Fitting a nanobody to the surface of ClpS

How does a nanobody hold a surface where acidic side chains, backbone groups and greasy patches lie side by side? Polar groups that give up water need new partners, while nonpolar ones need a close fit. That is the problem posed by a site of helices and loops on a bacterial protein containing the core domain of the adaptor ClpS.

The target sequence is: MARIADSLPSIIERPDEQVQDSSHGEGWMVTVYNNETNTYDEVILILMIATHCNAEEAYIETWEIDHLGKSVVHRASQETCQEVASVIATIGIQVEVSQEWAD

The starting nanobody is: EVQLVESGGGLVQPGRSLTLSCAASGSGSILFSAGWYRQAPGKQRELVAAIYVFITEYADSVKGRFTISRDNAKNSIYLQMNSLRPEDTALYYCARFRLSSGGYDYWGQGTQVTVSS

Folding the sequences together gives this model.
């Protein structure tokens, strides 16, 4: 049985941020790839959970995955992108962490 | 396994209204992104209306007449069909969307809508 409603309480409990953390190292990104098994619901919800985006942004990214084959869903430091990717991977979708700049 | 059950079809006169319902049940059955399709005899199945969490889309032929909605508490979606026309006659199905355009989990037997004088 799905536990999606339980993730909303953790969002509600999120403490007020005292500092805008800018430790996001630029140059890393998370890319999610299309498949034939995940539903739109699964992808939209996991993107909202993993990247803290709103439903409009998650839908646009899901649409891109579906129609364009992939979407860059997050940009941050390597460590943060790896964390985001690990959450996204829990629904069984292919996710990649890579640098925007090579060389 | 998810099961989708459509209901609310019937025989109505042109200009009248109907409301179709699609209820989802079974393990893992959540309907945030789903839609209504219809198939008339001898025609291909066509998308009529879709809802993606809160974004709605409609076929051009039904814009302004049909409205899709969702009730999360009942895990159901609805299609309000107003100003029905004979060309709306079809078997109506609901389906849950997958990635990969045209990928759908399933739809049930459908519910027949017949619009005739």
């Amino acid at each position: 049985m799905a536990r999606i409603a339980d993730s909303l309480p953790s969002i509600i409990e999120r403490p007020d941020e005292q500092v805008q953390d800018s430790s996001h190292g630029e140059g890393w990104m998370v890319t999610v790839y299309n498949n034939e098994t995940n539903t739109y619901d699964e992808v939209i919800l996991i993107l909202m959970i993993a990247t803290h985006c709103n439903a409009e942004e998650a839908y646009i990214e899901t649409w891109e995955i579906d129609h364009l084959g992939k979407s860059v869903v997050h940009r941050a430091s390597q460590e943060t992108c790896q964390e985001v990717a690990s959450v996204i991977a829990t629904i069984g979708i292919q996710v990649e962490v890579s640098q925007e700049w090579a060389d | 396994e998810v099961q989708l059950v459509e209901s609310g079809g019937g025989l109505v006169q042109p200009g009248r209204s109907l409301t179709l319902s699609c209820a989802a049940s079974g393990s893992g059955s959540i309907l945030f992104s789903a839609g209504w399709y219809r198939q008339a005899p001898g025609k291909q199945r066509e998308l009529v209306a879709a809802i993606y969490v809160f974004i709605t889309e409609y076929a051009d032929s039904v814009k302004g007449r049909f409205t899709i909605s969702r009730d999360n508490a009942k895990n159901s979606i609805y299609l309000q069909m107003n100003s029905l026309r004979p060309e709306d006659t079809a078997l109506y199905y609901c389906a849950r969307f997958r990635l990969s355009s045209g990928g759908y989990d399933y739809w049930g037997q459908g519910t027949q809508v017949t619009v005739s004088s």

Residues are numbered sequentially along each chain, without an antibody numbering scheme. All structures and binding outcomes here are computed, and none has been checked by experiment. Each mutant makes one replacement in the current lead, the best design so far, and is compared with it.

What does D to E at position 105 do to binding? It enhances predicted binding. This CDR3 residue only grazes the target's T39, both before and after. Glutamate keeps the charge and adds a little reach, but the contacts do not explain the gain. The E105 mutant becomes the current lead.

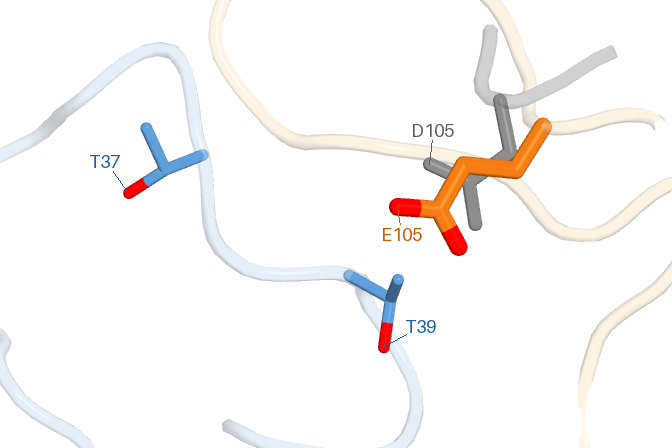
D to E at position 105, with the old side chain in gray, the new one in orange and target residues T37 and T39 in blue. Only one of the repeated predictions is pictured each time, with dashes for its possible hydrogen bonds; the text goes by what most predictions agree on, which may be fewer bonds.

What is the impact of S to W at position 100? Predicted binding strength is about the same. The CDR3 serine hydrogen-bonds to the target's N34, N35 and D66 and rests against E36. Tryptophan lies against N34 and E36 and bonds backbone to backbone with N35, while the binder's S33 gains contact with target Y40. New packing may offset the lost bonds. The lead keeps serine.

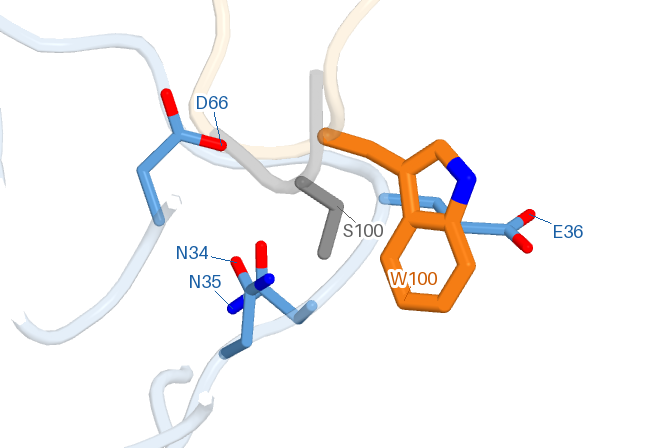
S to W at position 100 near target N34, N35, E36 and D66, with the old binder laid onto the new pose.

How does F to Y at position 97 change binding? It sharply erodes predicted binding. In CDR3, F97 makes a backbone hydrogen bond with the backbone of target Y40, whereas the mutant cannot be placed reliably. Tyrosine adds only a hydroxyl, so perhaps that group finds no room or partner, though the backbone contact alone cannot tell us.

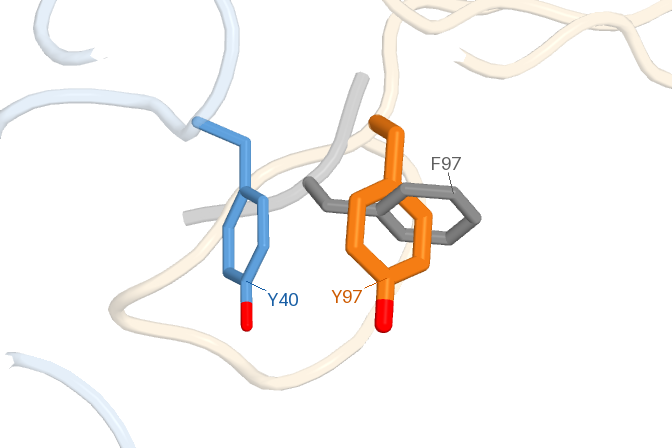
F to Y at position 97, beside target Y40.

Does L to D at position 99 tend to improve or spoil binding? It is predicted to spoil it badly. This CDR3 leucine nestles among the target's N35, N38, Y40 and V43, and its backbone bonds to that of N38. With aspartate, no dependable binding arrangement emerges. Putting a charge where a nonpolar side chain fits is probably costly.

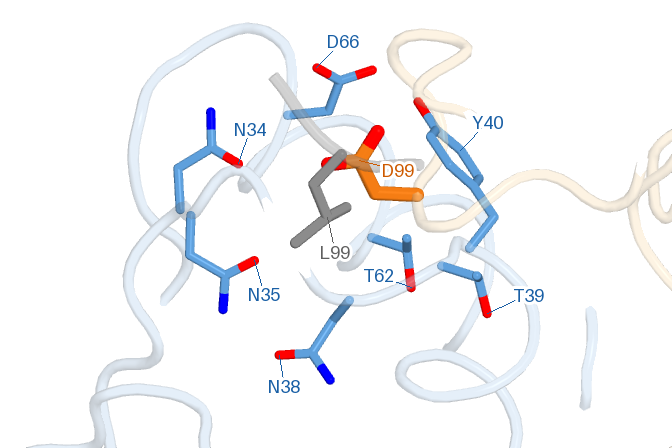
L to D at position 99, laid onto the earlier pose among target residues including N35, N38, Y40 and D66.

Does the mutant with I to T at position 30 bind more poorly than the current lead? No, it is predicted to bind more strongly. The CDR1 isoleucine merely brushes target D41 and L45, while threonine hydrogen-bonds to D41. The binder's L31 adds a backbone bond to D41, and its S33 gains contact with target Y40. A hydroxyl seems a better neighbor for this carboxylate than a hydrocarbon. T30 is carried forward with E105.

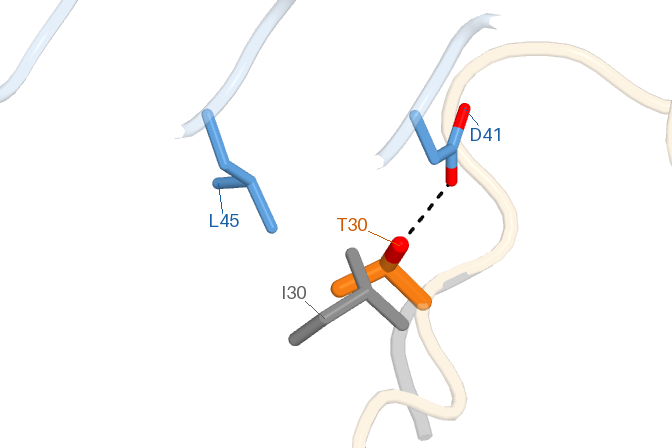
I to T at position 30 near target D41 and L45, with the old binder laid onto the new pose.

Does R to N at position 98 compromise binding? Yes, severely, according to the prediction. R98 in CDR3 hydrogen-bonds to the backbone of target T37, and the mutant yields no trustworthy complex. Asparagine can also donate hydrogen bonds, but it may be too short to make this one.

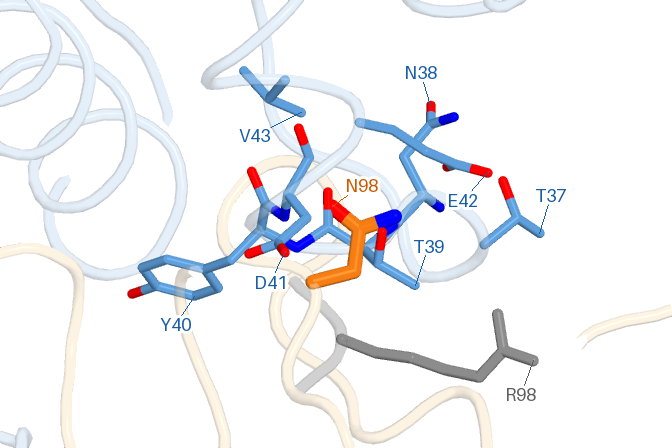
R to N at position 98, laid onto the earlier pose beside target residues T37 through V43.

What does Y to V at position 104 do to binding? It greatly impairs modelled binding. Y104 has no lasting contact with the target, yet with valine the binder's placement becomes uncertain. Direct contacts do not explain this. One possibility is that the ring supports the shape of CDR3.

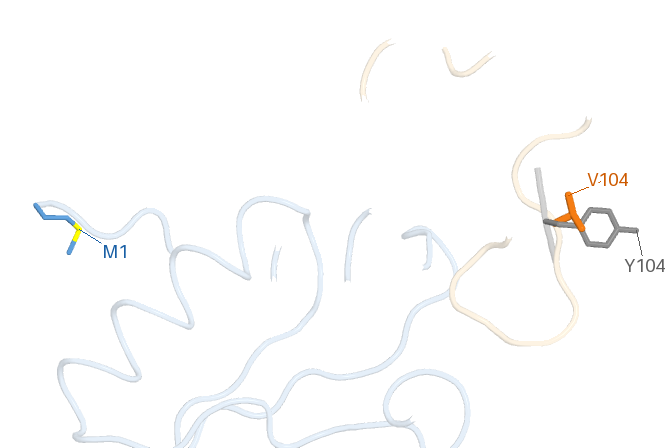
Y to V at position 104, with target M1.

How does R to L at position 96 affect binding strength? The computed strength drops steeply. This CDR3 arginine lightly touches target T39 and D41, and leucine keeps only the faint D41 contact. The binder's L99 gains contact with target D66, but its T30 loses the bond to D41. Arginine's positive charge may help settle that acidic side chain among its partners.

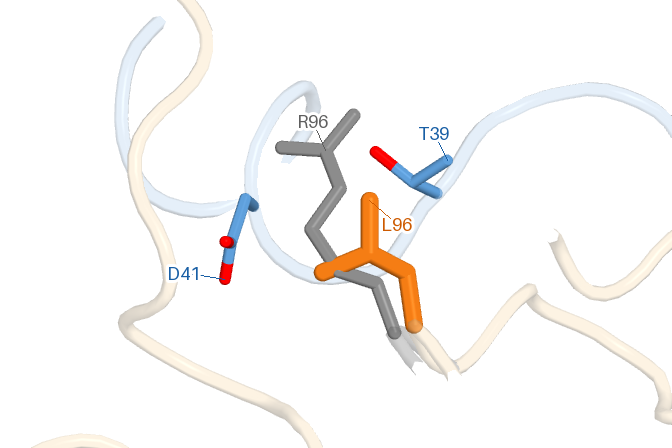
R to L at position 96, near target T39 and D41.

How does S to T at position 100 change binding? It erodes predicted binding heavily. In the current lead, S100 makes backbone bonds to target R3 and D66 and rests on E36. Threonine trades these for a bond to the backbone of target N35. Binder L99 exchanges contact with target N35 for I65, and binder V53 loses target Y59. Since tryptophan is tolerated in an earlier lead, branching close to the backbone is a likelier culprit than size.

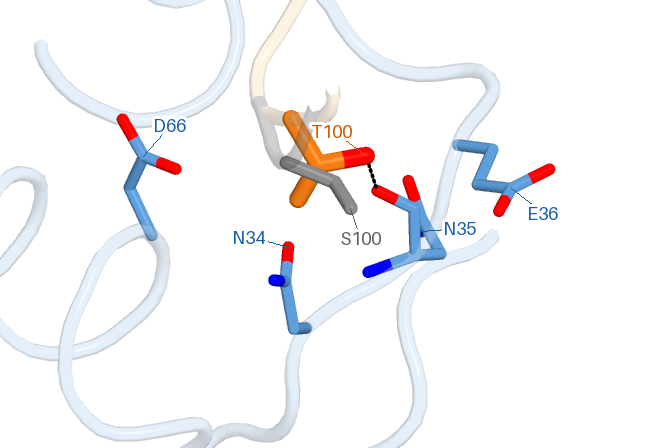
S to T at position 100, among target N34, N35, E36 and D66.

Is R to T at position 98 likely to improve or spoil binding? It is expected to spoil it. Threonine settles against target T39 but lacks arginine's bond to the T37 backbone. The setback is milder than with asparagine, and both results suggest that this position benefits from arginine's reach or charge.

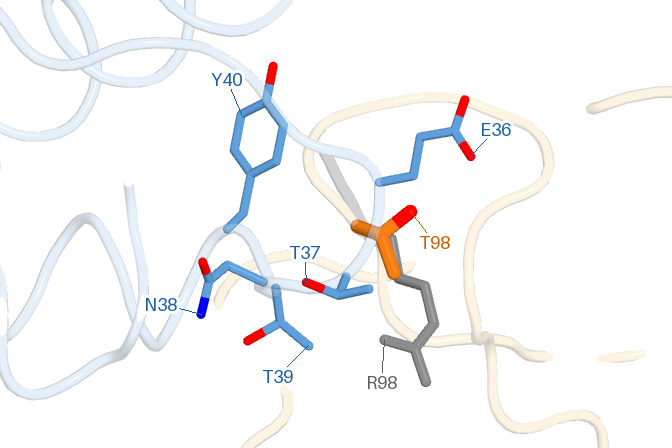
R to T at position 98, beside target residues E36 through Y40.

Is it true that V to W at position 53 makes a poorer binder? Yes, predicted binding is weaker. The CDR2 valine sits against target A55 and Y59, whereas tryptophan lies on I44, L45 and M48. Binder L99 picks up target I65 and D66, but binder L31 loses its bond to target D41. The large ring finds greasy partners, apparently at the expense of the surrounding fit.

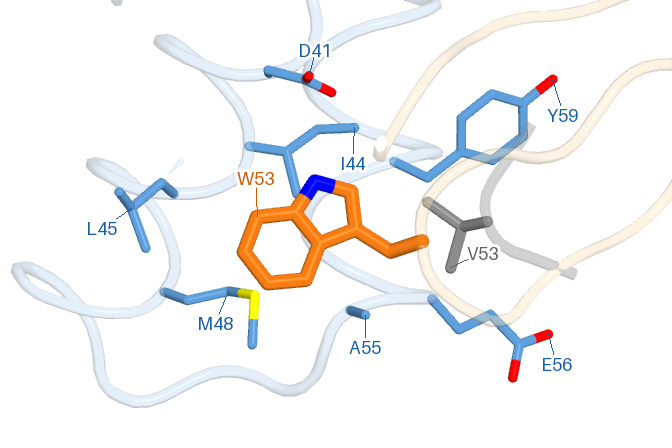
V to W at position 53, with target residues including I44, L45, M48, A55 and Y59.

Does S to R at position 100 compromise binding? Yes, the predicted loss is large. Arginine lies along target N34, N35 and E36, keeping the backbone bond to D66 but losing the one to R3. A positive charge looks attractive near two acids, so the contacts offer no clear explanation. Confining a long, flexible, charged side chain may cost more than it returns.

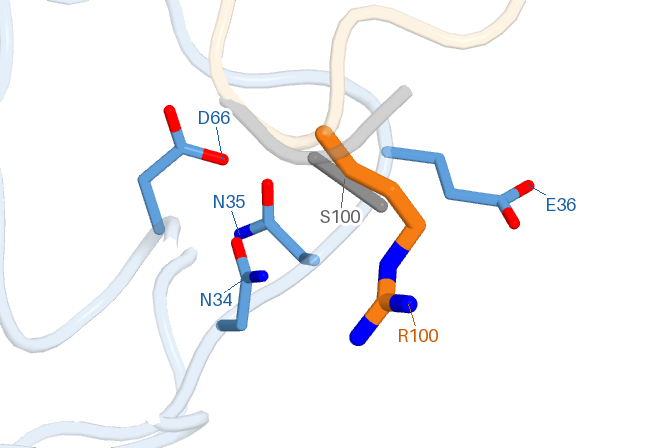
S to R at position 100, among target N34, N35, E36 and D66.

What does L to K at position 99 do to binding? It strongly impairs predicted binding. Leucine's seat among target N35, N38, Y40 and V43 gives way to a complex too uncertain to interpret. With both charges now faring badly, this spot appears to want an uncharged occupant.

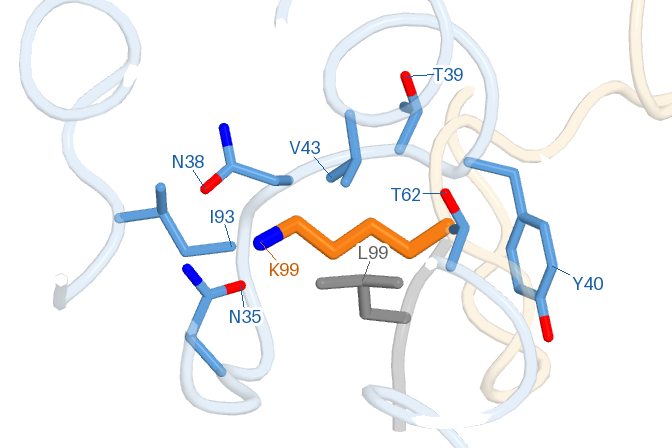
L to K at position 99, laid onto the earlier pose among target residues including N35, N38, Y40 and V43.

What is the impact of T to G at position 30? Modelled binding strength falls a long way. Glycine makes no stable target contact, and both T30's bond and L31's backbone bond to target D41 disappear. Binder V53 also loses target Y59. New contacts from binder F97 and L99 to target Y40 and D66, respectively, do not compensate. The missing hydroxyl probably matters, and glycine may also loosen CDR1.

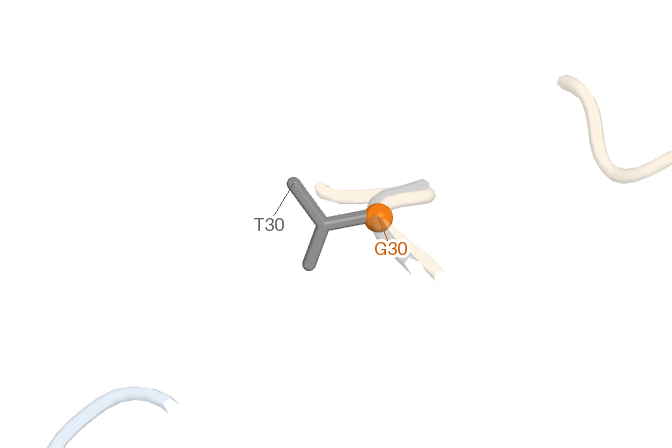
T to G at position 30, with the old binder laid onto the new pose and no target residue close enough to draw.

How does L to F at position 99 change binding? It erodes predicted binding drastically. Phenylalanine is nonpolar too, but where leucine fits against target Y40, V43 and the adjoining loop, this mutant has no credible bound position. Taken with aspartate and lysine, it suggests that the site selects for shape as well as greasiness.

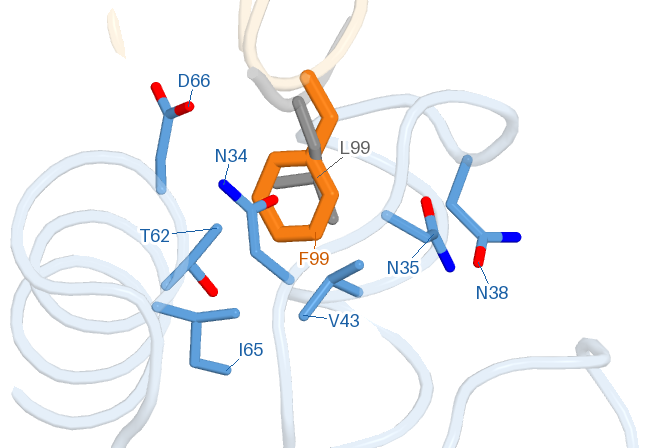
L to F at position 99, with target residues including N35, N38, V43 and I65.

Does E to L at position 105 tend to help or spoil binding? In the prediction, it spoils it by a wide margin. Glutamate rests against target T39 in the current lead, while leucine finds no consistent partner. Binder L99 gains target I65 and D66, but binder L31 loses its bond to target D41. Since glutamate also beats aspartate, both length and polarity may count here.

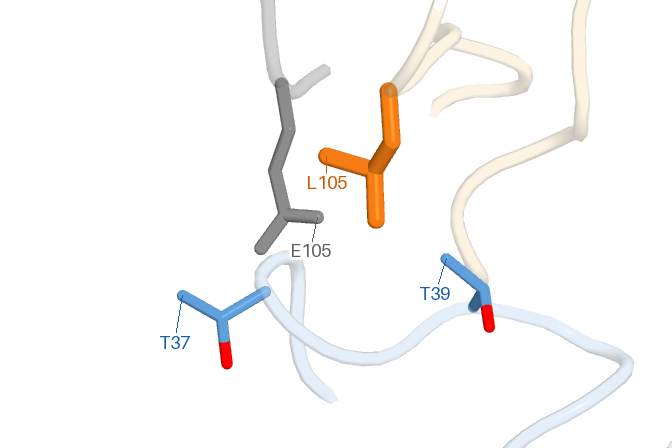
E to L at position 105, near target T37 and T39.

Does the mutant with Y to E at position 52 bind more poorly than the current lead? No, it is predicted to bind more strongly. The CDR2 tyrosine touches target A5, Y40 and Y59, and glutamate retains only Y59. Less contact and another negative charge near an acidic target do not readily explain a gain, though removing the ring might relieve crowding. E52 joins T30 and E105 in the lead.

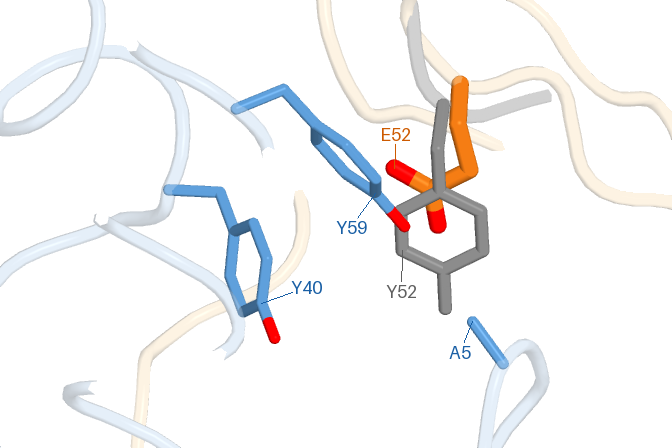
Y to E at position 52, near target A5, Y40 and Y59.

Does F to M at position 54 compromise binding? No, its computed binding roughly matches the lead's. This CDR2 phenylalanine lies against target I12, E56 and Y59, and methionine keeps the latter two. A flexible nonpolar chain seems to cover this helix about as well as a ring. The lead retains F54.

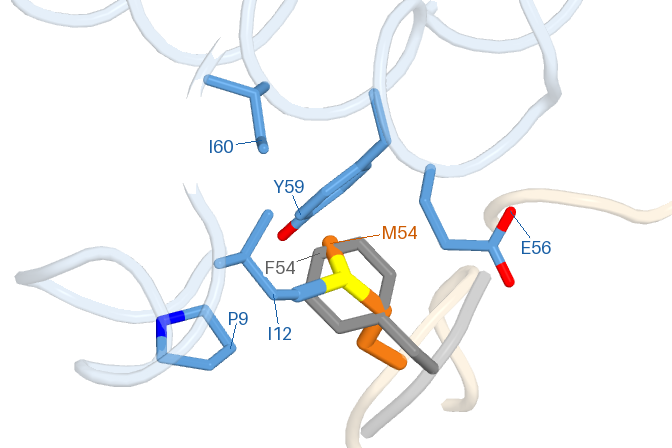
F to M at position 54, with target residues including I12, E56 and Y59.

What does E to V at position 57 do to binding? It greatly impairs predicted binding. The CDR2 glutamate contacts target I4, while valine meets A55 and Y59 with the whole binder positioned differently. Those new contacts therefore belong to another arrangement, and glutamate may help favor the original one.

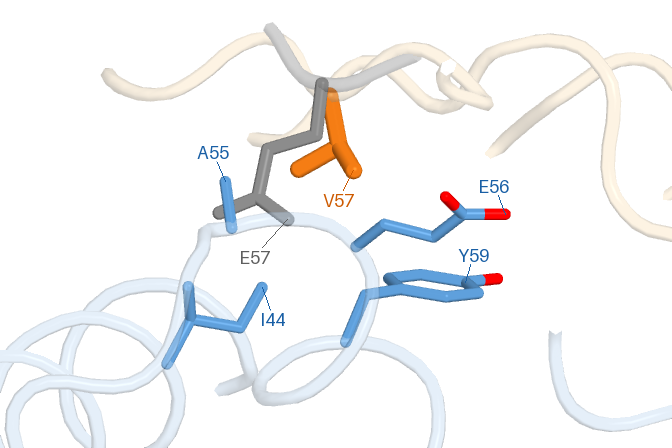
E to V at position 57 near target I44, A55, E56 and Y59, with the old binder laid onto the new pose.

The best design in the series combines I to T at position 30, Y to E at position 52 and D to E at position 105. Its predicted binding is far better than that of the start, and its interface is modelled with confidence.

Its sequence is: EVQLVESGGGLVQPGRSLTLSCAASGSGSTLFSAGWYRQAPGKQRELVAAIEVFITEYADSVKGRFTISRDNAKNSIYLQMNSLRPEDTALYYCARFRLSSGGYEYWGQGTQVTVSS

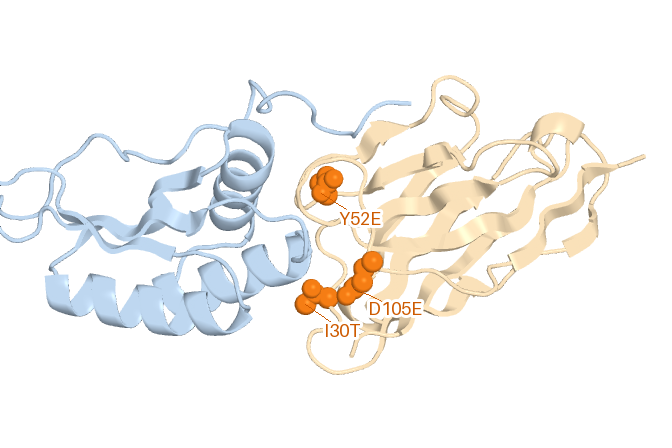
The final complex, with the target in pale blue, the binder in pale orange and the side chains that differ from the start as orange spheres.

So what does this target want from a binder? The predictions favor a CDR3 that pairs with the target's backbone, with F97 bonding to target Y40, R98 to T37, L99 to N38 and S100 to N35. They prefer phenylalanine at 97, long, positive arginines at 96 and 98, and leucine at 99 over a charged or aromatic residue. Position 100 accepts serine or, in the one setting tried, tryptophan, while threonine and arginine are best avoided.

In CDR1, the predictions favor surrounding target D41 with hydrogen bonds, from the threonine at 30 and the backbone of residues 31 to 33. In CDR2, they favor covering target Y59 with glutamate at 52, a compact valine rather than tryptophan at 53, and phenylalanine or methionine at 54. They also caution against swapping the binder's E57, R96, Y104 or E105 for aliphatic side chains: a residue that makes little contact with the target can still be expensive to replace.